Shape and charge in a minibinder for a Desulfovibrio barstar family protein

A surface that mixes hydrocarbon with positive charge poses a double problem: a partner must cover the nonpolar side chains while leaving the charged groups either wet or paired. The site considered here, on a barstar family protein from Desulfovibrio, has strands rich in isoleucine and leucine, with arginine, lysine and histidine close by. The binder is a helical protein of 71 residues. Nothing here is measured experimentally; the structures and the effects on binding are all computational predictions.

Target sequence: MKIENLFRFIRHPKKIPNISSILFCYIPKNIISADELFHSLNQQLNLQVFGGNWDALMDTLCDFEDVKEKYIIIMHETTSMNNNILFYYLSCLMAAALTWKKYSNKHIFLPIFSENDKEKIIKILYSDKLQRRFEIICNDLHLNE

Starting binder sequence: MSEDAKKLLKKVDSGEEPTYEESESFVKEEGLKGFKKALDSFENNNEAVLNFFVDVLEAAYDNGFDLSELL

Predicted complex (target, then binder):
């Protein structure tokens, strides 16, 4: 399994209302800081209060406690977040995407980014640190078999 | 709903990934009203359903549909 297959890149990210069994979260271009990102995710996904750090975000996205929708999308407009923020955020999204591939009977999770960000995001995903974390999580979940 | 649309929905519900062209043909033929109905008809949890949803959104935009109709 390739790490980029956990993500989708589209030409026209748009805010769409929640419909049917799809919980839809939209992260606009003007989100720049981690605190703005955490607030937006918490508000749109109806998450329980978490501690406002990357470990807490990862735990929350890997649990989706009290989320009833089968399908969960986090869609991003062309991002203004810097590479340091993106590194930690993509690590959280990757962990969540791998978790829900294992437990797809509960949720199907898809992080979506703009094609404008594809090259930058792929470069971060293939960094040594993220590739090592990807391998560890895949092994722990038995997804490489 | 047309027979081609029914065949596509059955394939997607079984977990077969649609092509963009299949999803585009669906929304051109059935509209966003047909798409909402299709989403309610899926019985299985699978990634193909999500990929179909995203393809239809992109195709609807490309073909000038008013996405507010999804409300």
């Amino acid at each position: 399994m390739k790490i980029e297959n956990l993500f989708r890149f589209i030409r026209h990210p748009k805010k769409i209302p929640n419909i049917s069994s799809i919980l839809f979260c939209y992260i606009p271009k003007n989100i720049i800081s981690a605190d703005e990102l955490f607030h937006s995710l918490n508000q749109q996904l109806n998450l329980q209060v978490f501690g406002g750090n990357w470990d807490a975000l990862m735990d929350t996205l890997c649990d989706f406690e009290d989320v009833k929708e089968k399908y969960i999308i986090i869609m991003h407009e062309t991002t203004s977040m810097n590479n340091n923020i993106l590194f930690y955020y993509l690590s959280c999204l990757m962990a969540a995407a791998l978790t829900w591939k294992k437990y797809s009977n509960k949720h199907i999770f898809l992080p979506i980014f703009s094609e404008n960000d594809k090259e930058k995001i792929i470069k971060i995903l293939y960094s040594d640190k993220l590739q090592r974390r990807f391998e560890i999580i895949c092994n722990d979940l038995h997804l490489n078999e | 709903m047309s027979e081609d649309a029914k065949k596509l929905l059955k394939k997607v519900d079984s977990g077969e990934e649609p092509t963009y062209e299949e999803s585009e043909s669906f929304v051109k033929e059935e509209g966003l009203k047909g798409f909402k109905k299709a989403l309610d008809s899926f019985e299985n949890n699978n990634e193909a359903v999500l990929n179909f949803f995203v393809d239809v959104l992109e195709a609807a935009y490309d073909n000038g549909f008013d996405l507010s109709e999804l409300l």

At the outset, the binder's fourth helix lays Leu50, Phe53, Val54 and Leu57 against the target's nonpolar residues, while its acidic side chains meet target Arg8, Arg11 and Lys101. Each trial makes several replacements in the working design, the best binder so far, and is judged against it.

The first trial combines N45D and D55L, and the computed outcome is negative for binding. Binder Asp45, in the loop before the fourth helix, forms a salt bridge with target Lys70 but gives up the hydrogen bond to the backbone of target Asn105. On the helix, Leu55 cannot replace the salt bridge of Asp55 with target Arg8, although binder Glu17 picks up that arginine. The starting design stays.

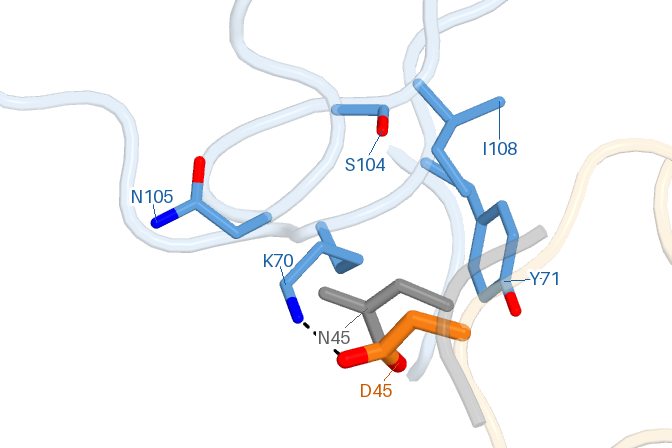
N45D near target Lys70, Tyr71 and Asn105, with the old side chain gray, the new one orange and target residues blue. Dashes in these pictures mark polar contacts in a single prediction; the description keeps to bonds found in a majority of the models.

In the model, L50A with E58D makes the binder stickier toward the target. Both lie in the fourth helix. Leu50 rested on target Tyr71, Ile73, Ile108 and Leu110, whereas the small Ala50 sits against Arg8 and Leu110. Asp58, a methylene shorter than glutamate, keeps the salt bridge to target Arg11 and the hydrogen bonds to the backbone of Arg11 and His12.

The binder also shifts: its Leu39 makes a backbone hydrogen bond with target Lys70, and its Asn45 turns to the backbone of target Trp100 and His107. Less bulk plausibly lets the helix settle differently, though neither replacement is tested alone. This becomes the working design.

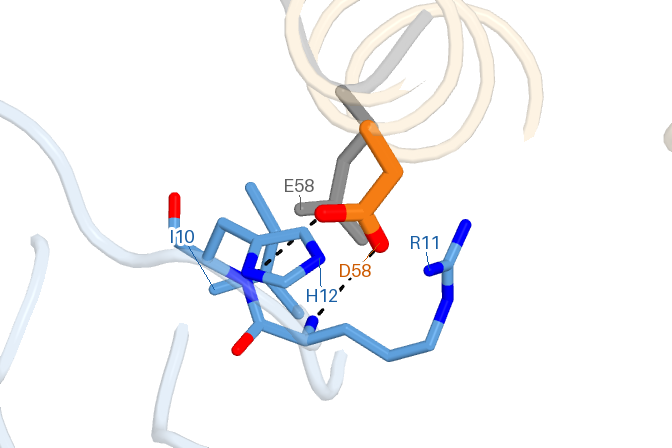
E58D beside target Ile10, Arg11 and His12.

Applied to this binder, N46Q, F53Y, D58N and L71A are predicted to be detrimental. Neutral Asn58 loses the salt bridge with target Arg11 and the bond to the His12 backbone, while Tyr53 brings a hydroxyl among target Ile73, Leu110 and Ile112. Either could outweigh the new contact of loop residue Gln46 with target Ile108. Binder Ala71 still touches target Pro17. The set is dropped.

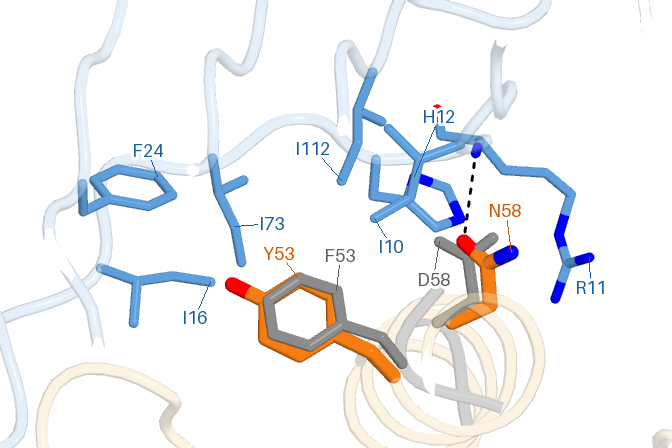
F53Y and D58N with target Arg11, His12, Ile73 and Ile112.

For Y20E, N45Y, D58Y and Y61W, the computed outcome is strongly negative. No reliable bound arrangement emerges, so only the former contacts can be described. Binder Tyr20 and Asp58 engaged target Arg11, Tyr61 lay against target His12 and Lys14, and Asn45 bonded to the target backbone. Bulky rings in place of the two small polar residues probably fit poorly, and the variant is discarded.

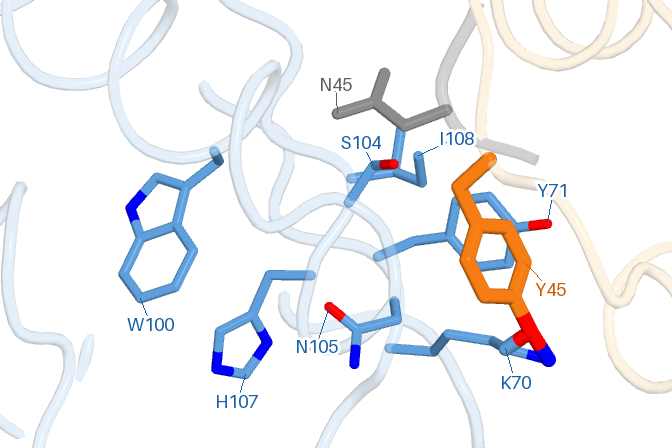
N45Y near target Trp100, Ser104, His107 and Ile108.

The combination E47D, F53N, L57N and D58T, all in the fourth helix, leaves the modelled binder far less sticky. Its placement is again uncertain. Phe53 and Leu57 covered target Ile73, Leu110, Ile112, Ile10 and Ile16, a surface that offers asparagine side chains little to bond with. Thr58 removes the charge facing target Arg11, and Asp47 shortens the side chain that reached target Asn5. None is kept.

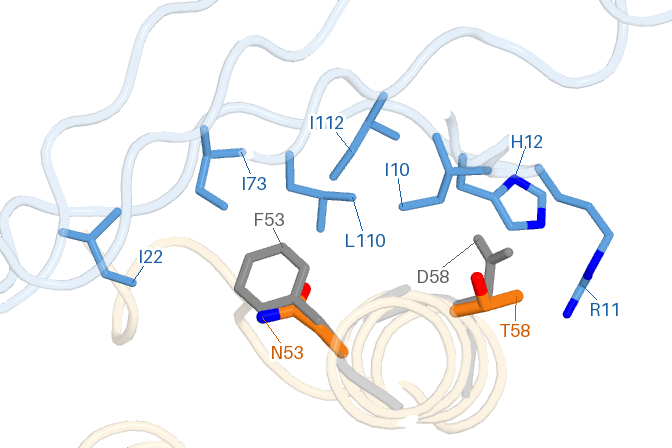
F53N and D58T laid onto the earlier pose, with target Arg11, His12, Ile73 and Leu110.

L39R with E43A is predicted to be detrimental to binding. Leu39, in the third helix, lay on target Tyr71 and made backbone hydrogen bonds with Lys70 and Tyr71. In a shifted pose, Arg39 lies against target Ser20 and Ile22 instead. Loop residue Glu43 only grazed target Lys70, so position 39 seems the likelier cause. The working design stands.

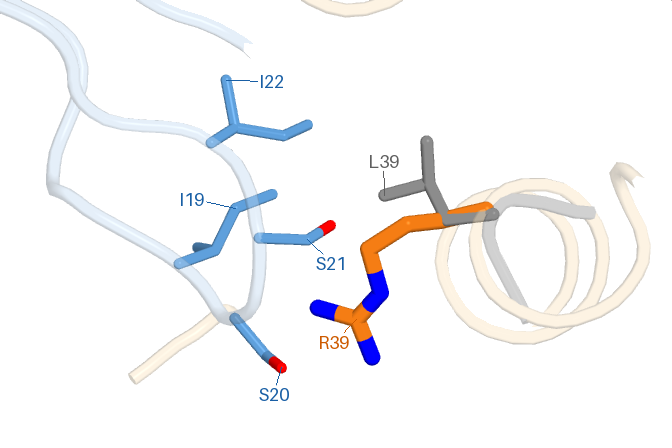
L39R near target Ser20 and Ile22, with the old binder laid onto the new pose.

Computed against the working design, E17N, N45D, F53E and D62E are strongly negative for binding. The model cannot settle on a complex. Glu53 would put a carboxylate on the hydrocarbon that phenylalanine covered, at a high cost in lost hydration. That is a reasonable suspect, but binder Asn45 and the Asp62 that paired with target Arg11 change too, as does the marginal Glu17. The set is rejected.

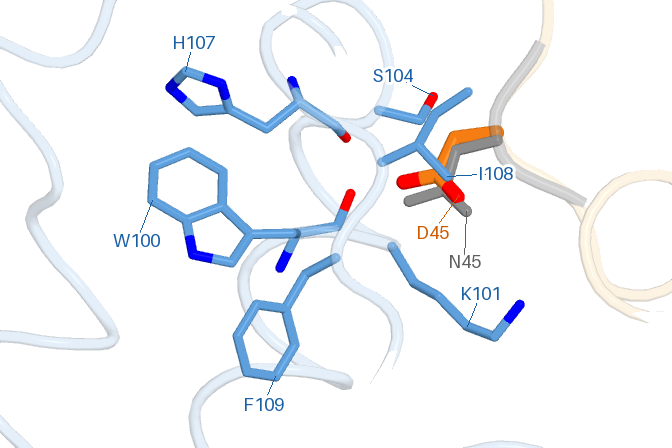
N45D laid onto the earlier pose, with target Trp100, Ser104, His107 and Ile108.

With L39V, F42D, A50L and Y61N, the modelled binder is much less sticky. Leu50 regains its original nonpolar partners, and salt bridges to target Lys101 and Arg8 return. However, Val39 and loop residue Asp42 lose the backbone bonds to target Lys70, and Asn61 offers target His12 and Lys14 less surface than tyrosine does. Recovering old contacts apparently does not compensate, and the variant is set aside.

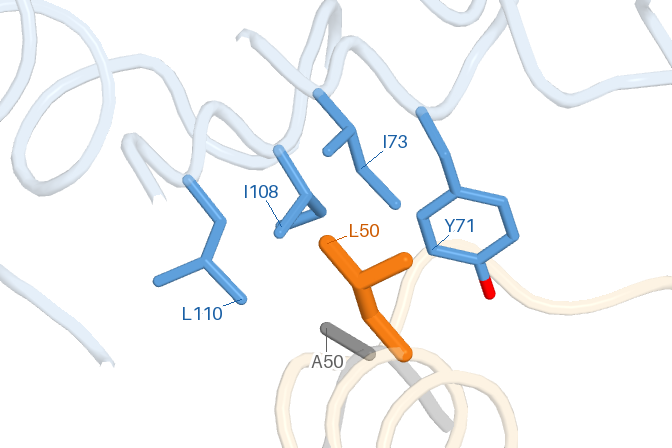
A50L among target Tyr71, Ile73, Ile108 and Leu110, with the old binder laid onto the new pose.

Together, K36R, F53Y, L67F and L70A are predicted to be detrimental. Arg36, in the third helix, touches target Ile19 as lysine did, while Tyr53 loses contact with target Leu110. In the binder's tail, Phe67 leaves target Lys14 and Ala70 no longer reaches target Pro17. Thinner nonpolar coverage may explain the result, and nothing is carried forward.

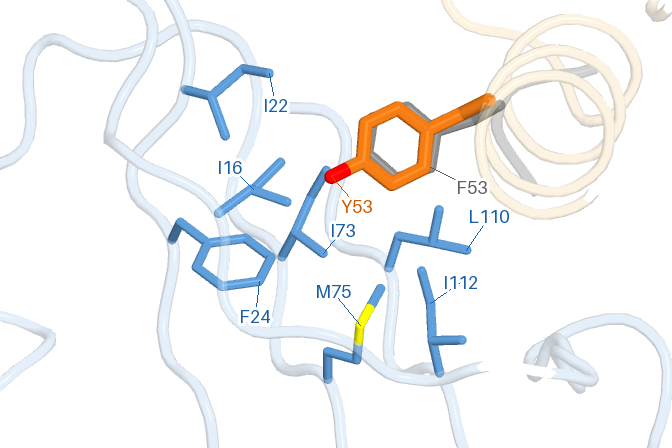
F53Y among target Ile73, Leu110 and Ile112.

The computed outcome for N45D with A50L is strongly negative. Binder Asp45 abandons the backbone of target Trp100 and His107 for a salt bridge with Lys70 and a hydrogen bond with Tyr71. Leu50 returns to target Tyr71 and Ile73, the pose shifts, and binder Leu39 loses its backbone bonds. The new ion pair looks attractive in isolation but seems to belong to a poorer overall arrangement. The pair is dropped.

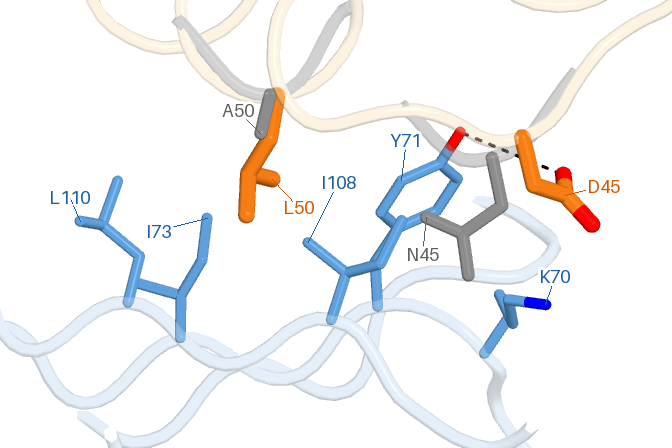
N45D and A50L with target Lys70, Tyr71, Ile73 and Leu110, the old binder laid onto the new pose.

In the model, L39I, D62P, L67A and L70D make the binder less sticky. Pro62 removes a salt bridge to target Arg11 and may disturb the end of the fourth helix. Binder Ala67 and Asp70 let go of target Lys14 and Pro17. As the pose shifts, Ile39 still touches target Tyr71 but lacks leucine's backbone bonds. The working design is unchanged.

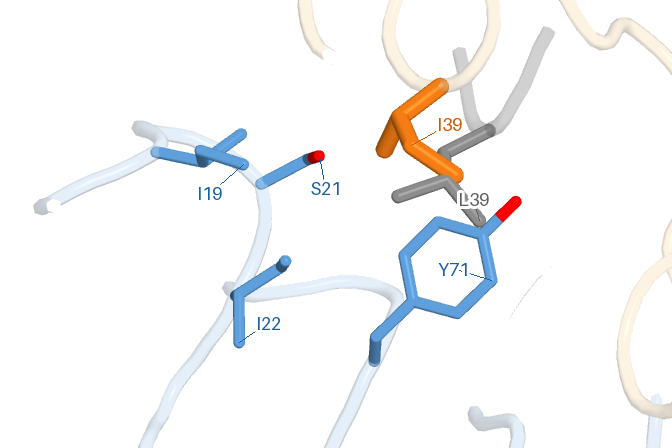
L39I beside target Ile19, Ile22 and Tyr71.

Applied together, D40N, S41N, N45R and D62N are predicted to be highly detrimental. Each of the two aspartate replacements removes an acid facing a basic target: Asn40 loses the hydrogen bond to target Ser21, and Asn62 the salt bridge to target Arg11. Arg45 adds positive charge close to target Lys70, where repulsion is likely, while Asn41 makes no lasting contact. The pose shifts, and the variant is discarded.

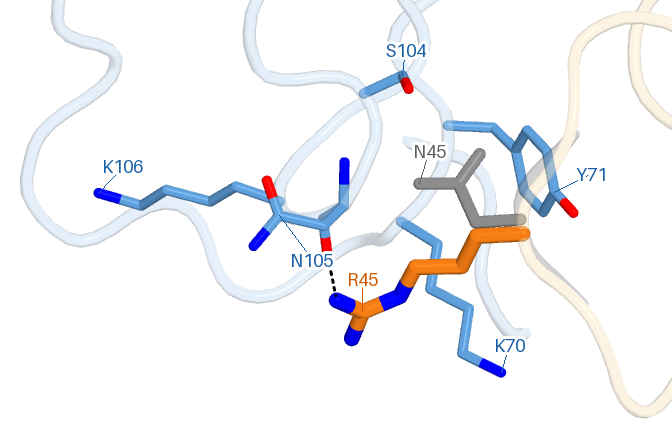
N45R near target Lys70 and Tyr71, with the old binder laid onto the new pose.

For the loop replacements F42V and N45M, the computed result is strongly negative. Val42 keeps its backbone bond to target Lys70. Met45 touches target Ile108 but has no amide to bond with the target backbone, and contacts made by binder Leu39 and Ala50 also lapse. A small neutral amide may suit this loop best, though the loss of the ring at 42 could also matter. Neither is retained.

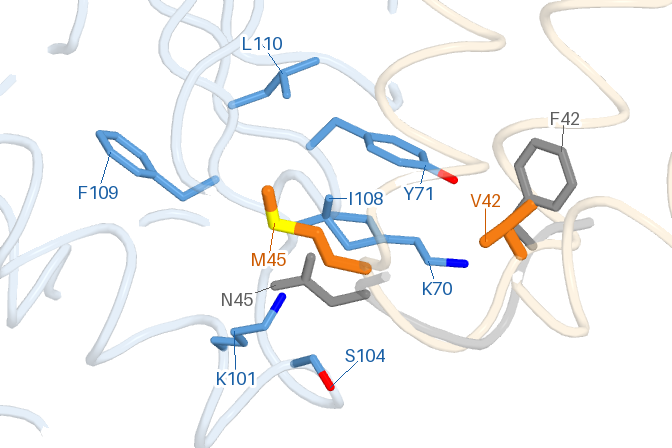
N45M and F42V with target Lys70, Tyr71, Ser104 and Ile108.

N45D with N51Y renders the modelled binder far less sticky. Tyr51, on the fourth helix, adds contact with target Arg8 and Leu110 where asparagine only brushed Arg8. Asp45 again pairs with target Lys70, the pose shifts, and binder Leu39 loses its backbone bonds. The same pattern with a different companion casts suspicion on Asp45, and the working design stays.

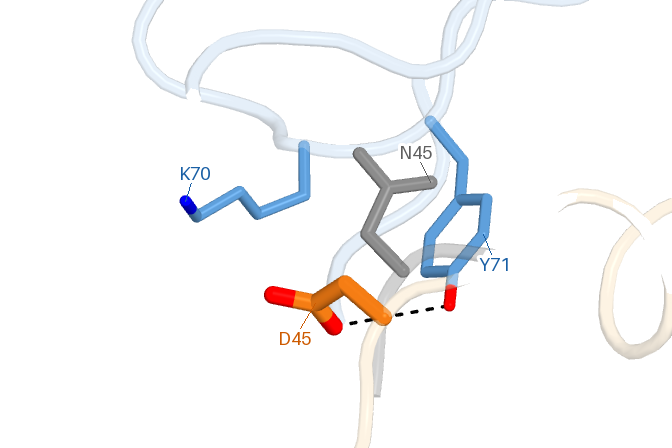
N45D beside target Lys70 and Tyr71, with the old binder laid onto the new pose.

Y61N with L70V is predicted to be detrimental to binding. Asn61 forms hydrogen bonds to target His12 and Lys14 but gives up the broad ring that lay against them, and the shorter Val70 in the tail falls away from target Pro17. Exposed hydrogen bonds compete with water and may not repay the lost surface. The pair is rejected.

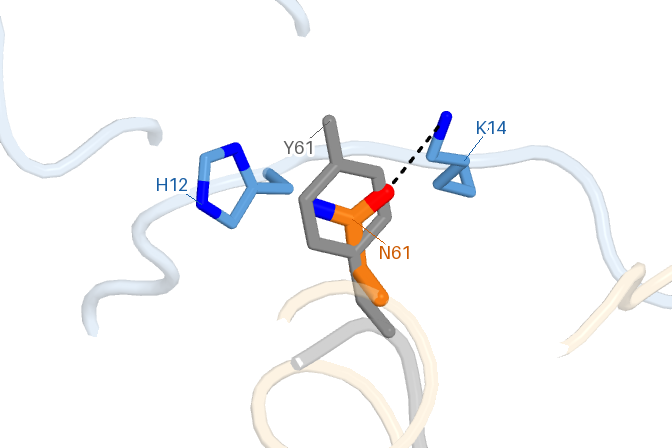
Y61N beside target His12 and Lys14.

The computed outcome for E43I with E47V is essentially flat. Binder Ile43 grazes target Lys70 as glutamate did. Val47, at the start of the fourth helix, gives up hydrogen bonds with target Asn5 and Arg8 but lies against Arg8. These two acids appear dispensable, yet with no clear gain the working design is kept.

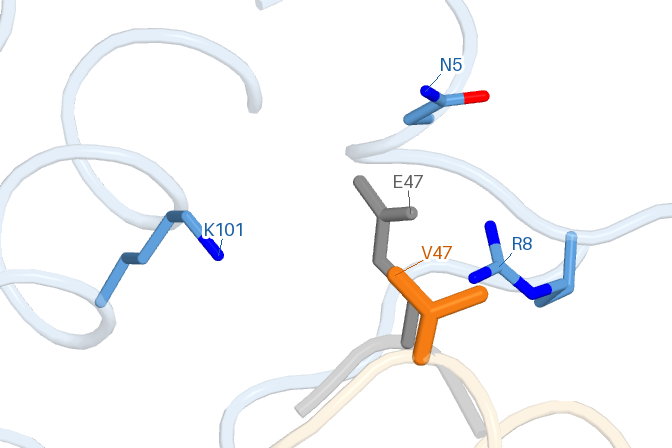
E47V near target Asn5, Arg8 and Lys101.

In the model, D40L, S41I, L67Q and L71P make the binder less sticky. Leu40 cannot hydrogen-bond through its side chain to target Ser21, and Ile41 finds no partner. In the tail, Gln67 trades contact with target Lys14 for a bond to the Lys15 backbone, and Pro71 leaves target Pro17. The added hydrocarbon seems to cover little, and the set is dropped.

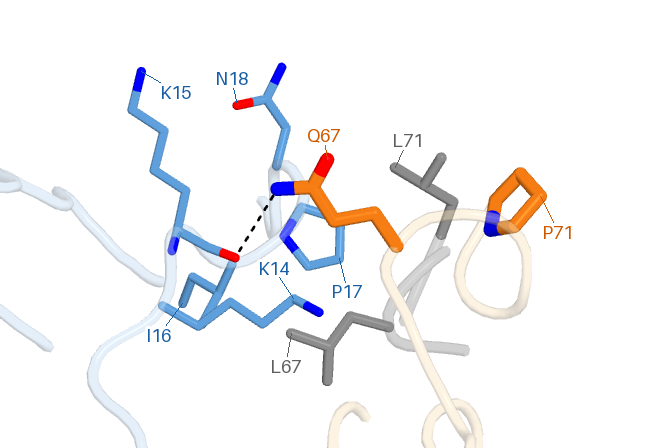
L67Q and L71P along target Lys14, Lys15 and Pro17.

Applied to this binder, K36R, N51D, L70M and L71A are predicted to be beneficial. Asp51 turns a glancing contact with target Arg8 into a salt bridge. The flexible Met70 reaches target Ile19 as well as Pro17, while Arg36 and Ala71 keep their predecessors' contacts. Some hydrogen bonds lapse, including that of binder Asn45 to target Trp100. Asp51 and Met70 are plausible sources of the gain, though neither is isolated. All four replacements are adopted.

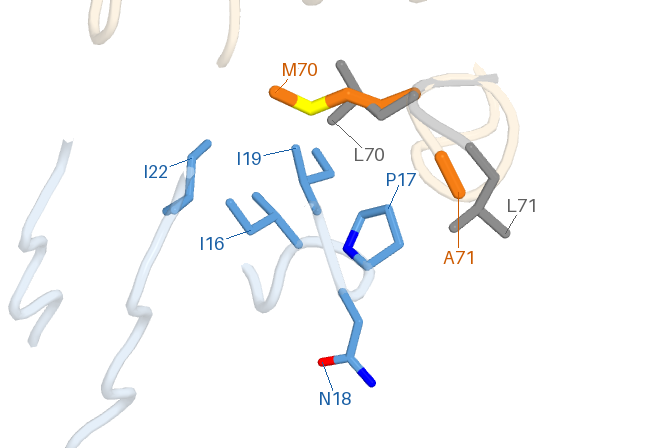
L70M and L71A beside target Pro17 and Ile19.

This design is the best overall. It carries K36R, L50A, N51D, E58D, L70M and L71A, and is predicted to bind far better than the starting one, with a confidently modelled interface.

Final binder sequence: MSEDAKKLLKKVDSGEEPTYEESESFVKEEGLKGFRKALDSFENNNEAVADFFVDVLDAAYDNGFDLSEMA

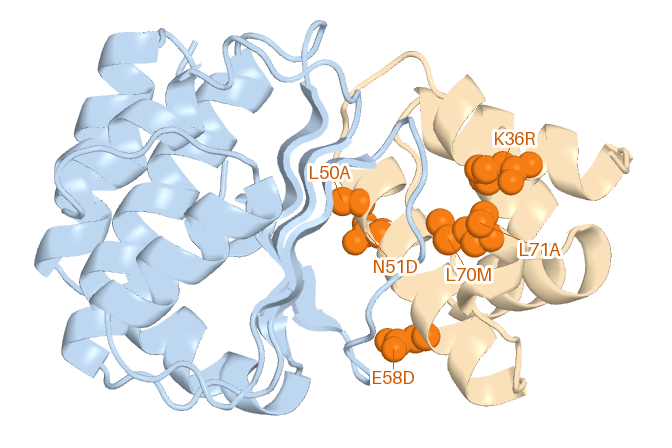
The final complex, with the target pale blue, the binder pale orange and the side chains that differ from the start as orange spheres.

For this target, the predictions favor a helix with a nonpolar center and acidic flanks. Binder Phe53, Val54 and Leu57 cover target Ile73, Ile112, Ile10 and Ile16, with a small alanine at 50. Aspartates at 51, 58 and 62 meet target Arg8 and Arg11, and the ring of Tyr61 lies against target His12 and Lys14. On one side, binder Leu39, Asp40, Phe42 and Asn45 hold the region around target Ser21, Lys70, Tyr71 and Ile108. On the other, the tail needs enough hydrocarbon at 67 and 70 to reach target Lys14, Pro17 and Ile19.

The predictions disfavor polar groups at 53, loss of the acids facing target Arg11, a return to leucine at 50, and every substitute tried for binder Leu39 or Asn45, even one that gains a salt bridge. Binder positions 43 and 47 appear tolerant. Because the replacements always come in groups, these preferences are inferences, firmest where a pattern recurs.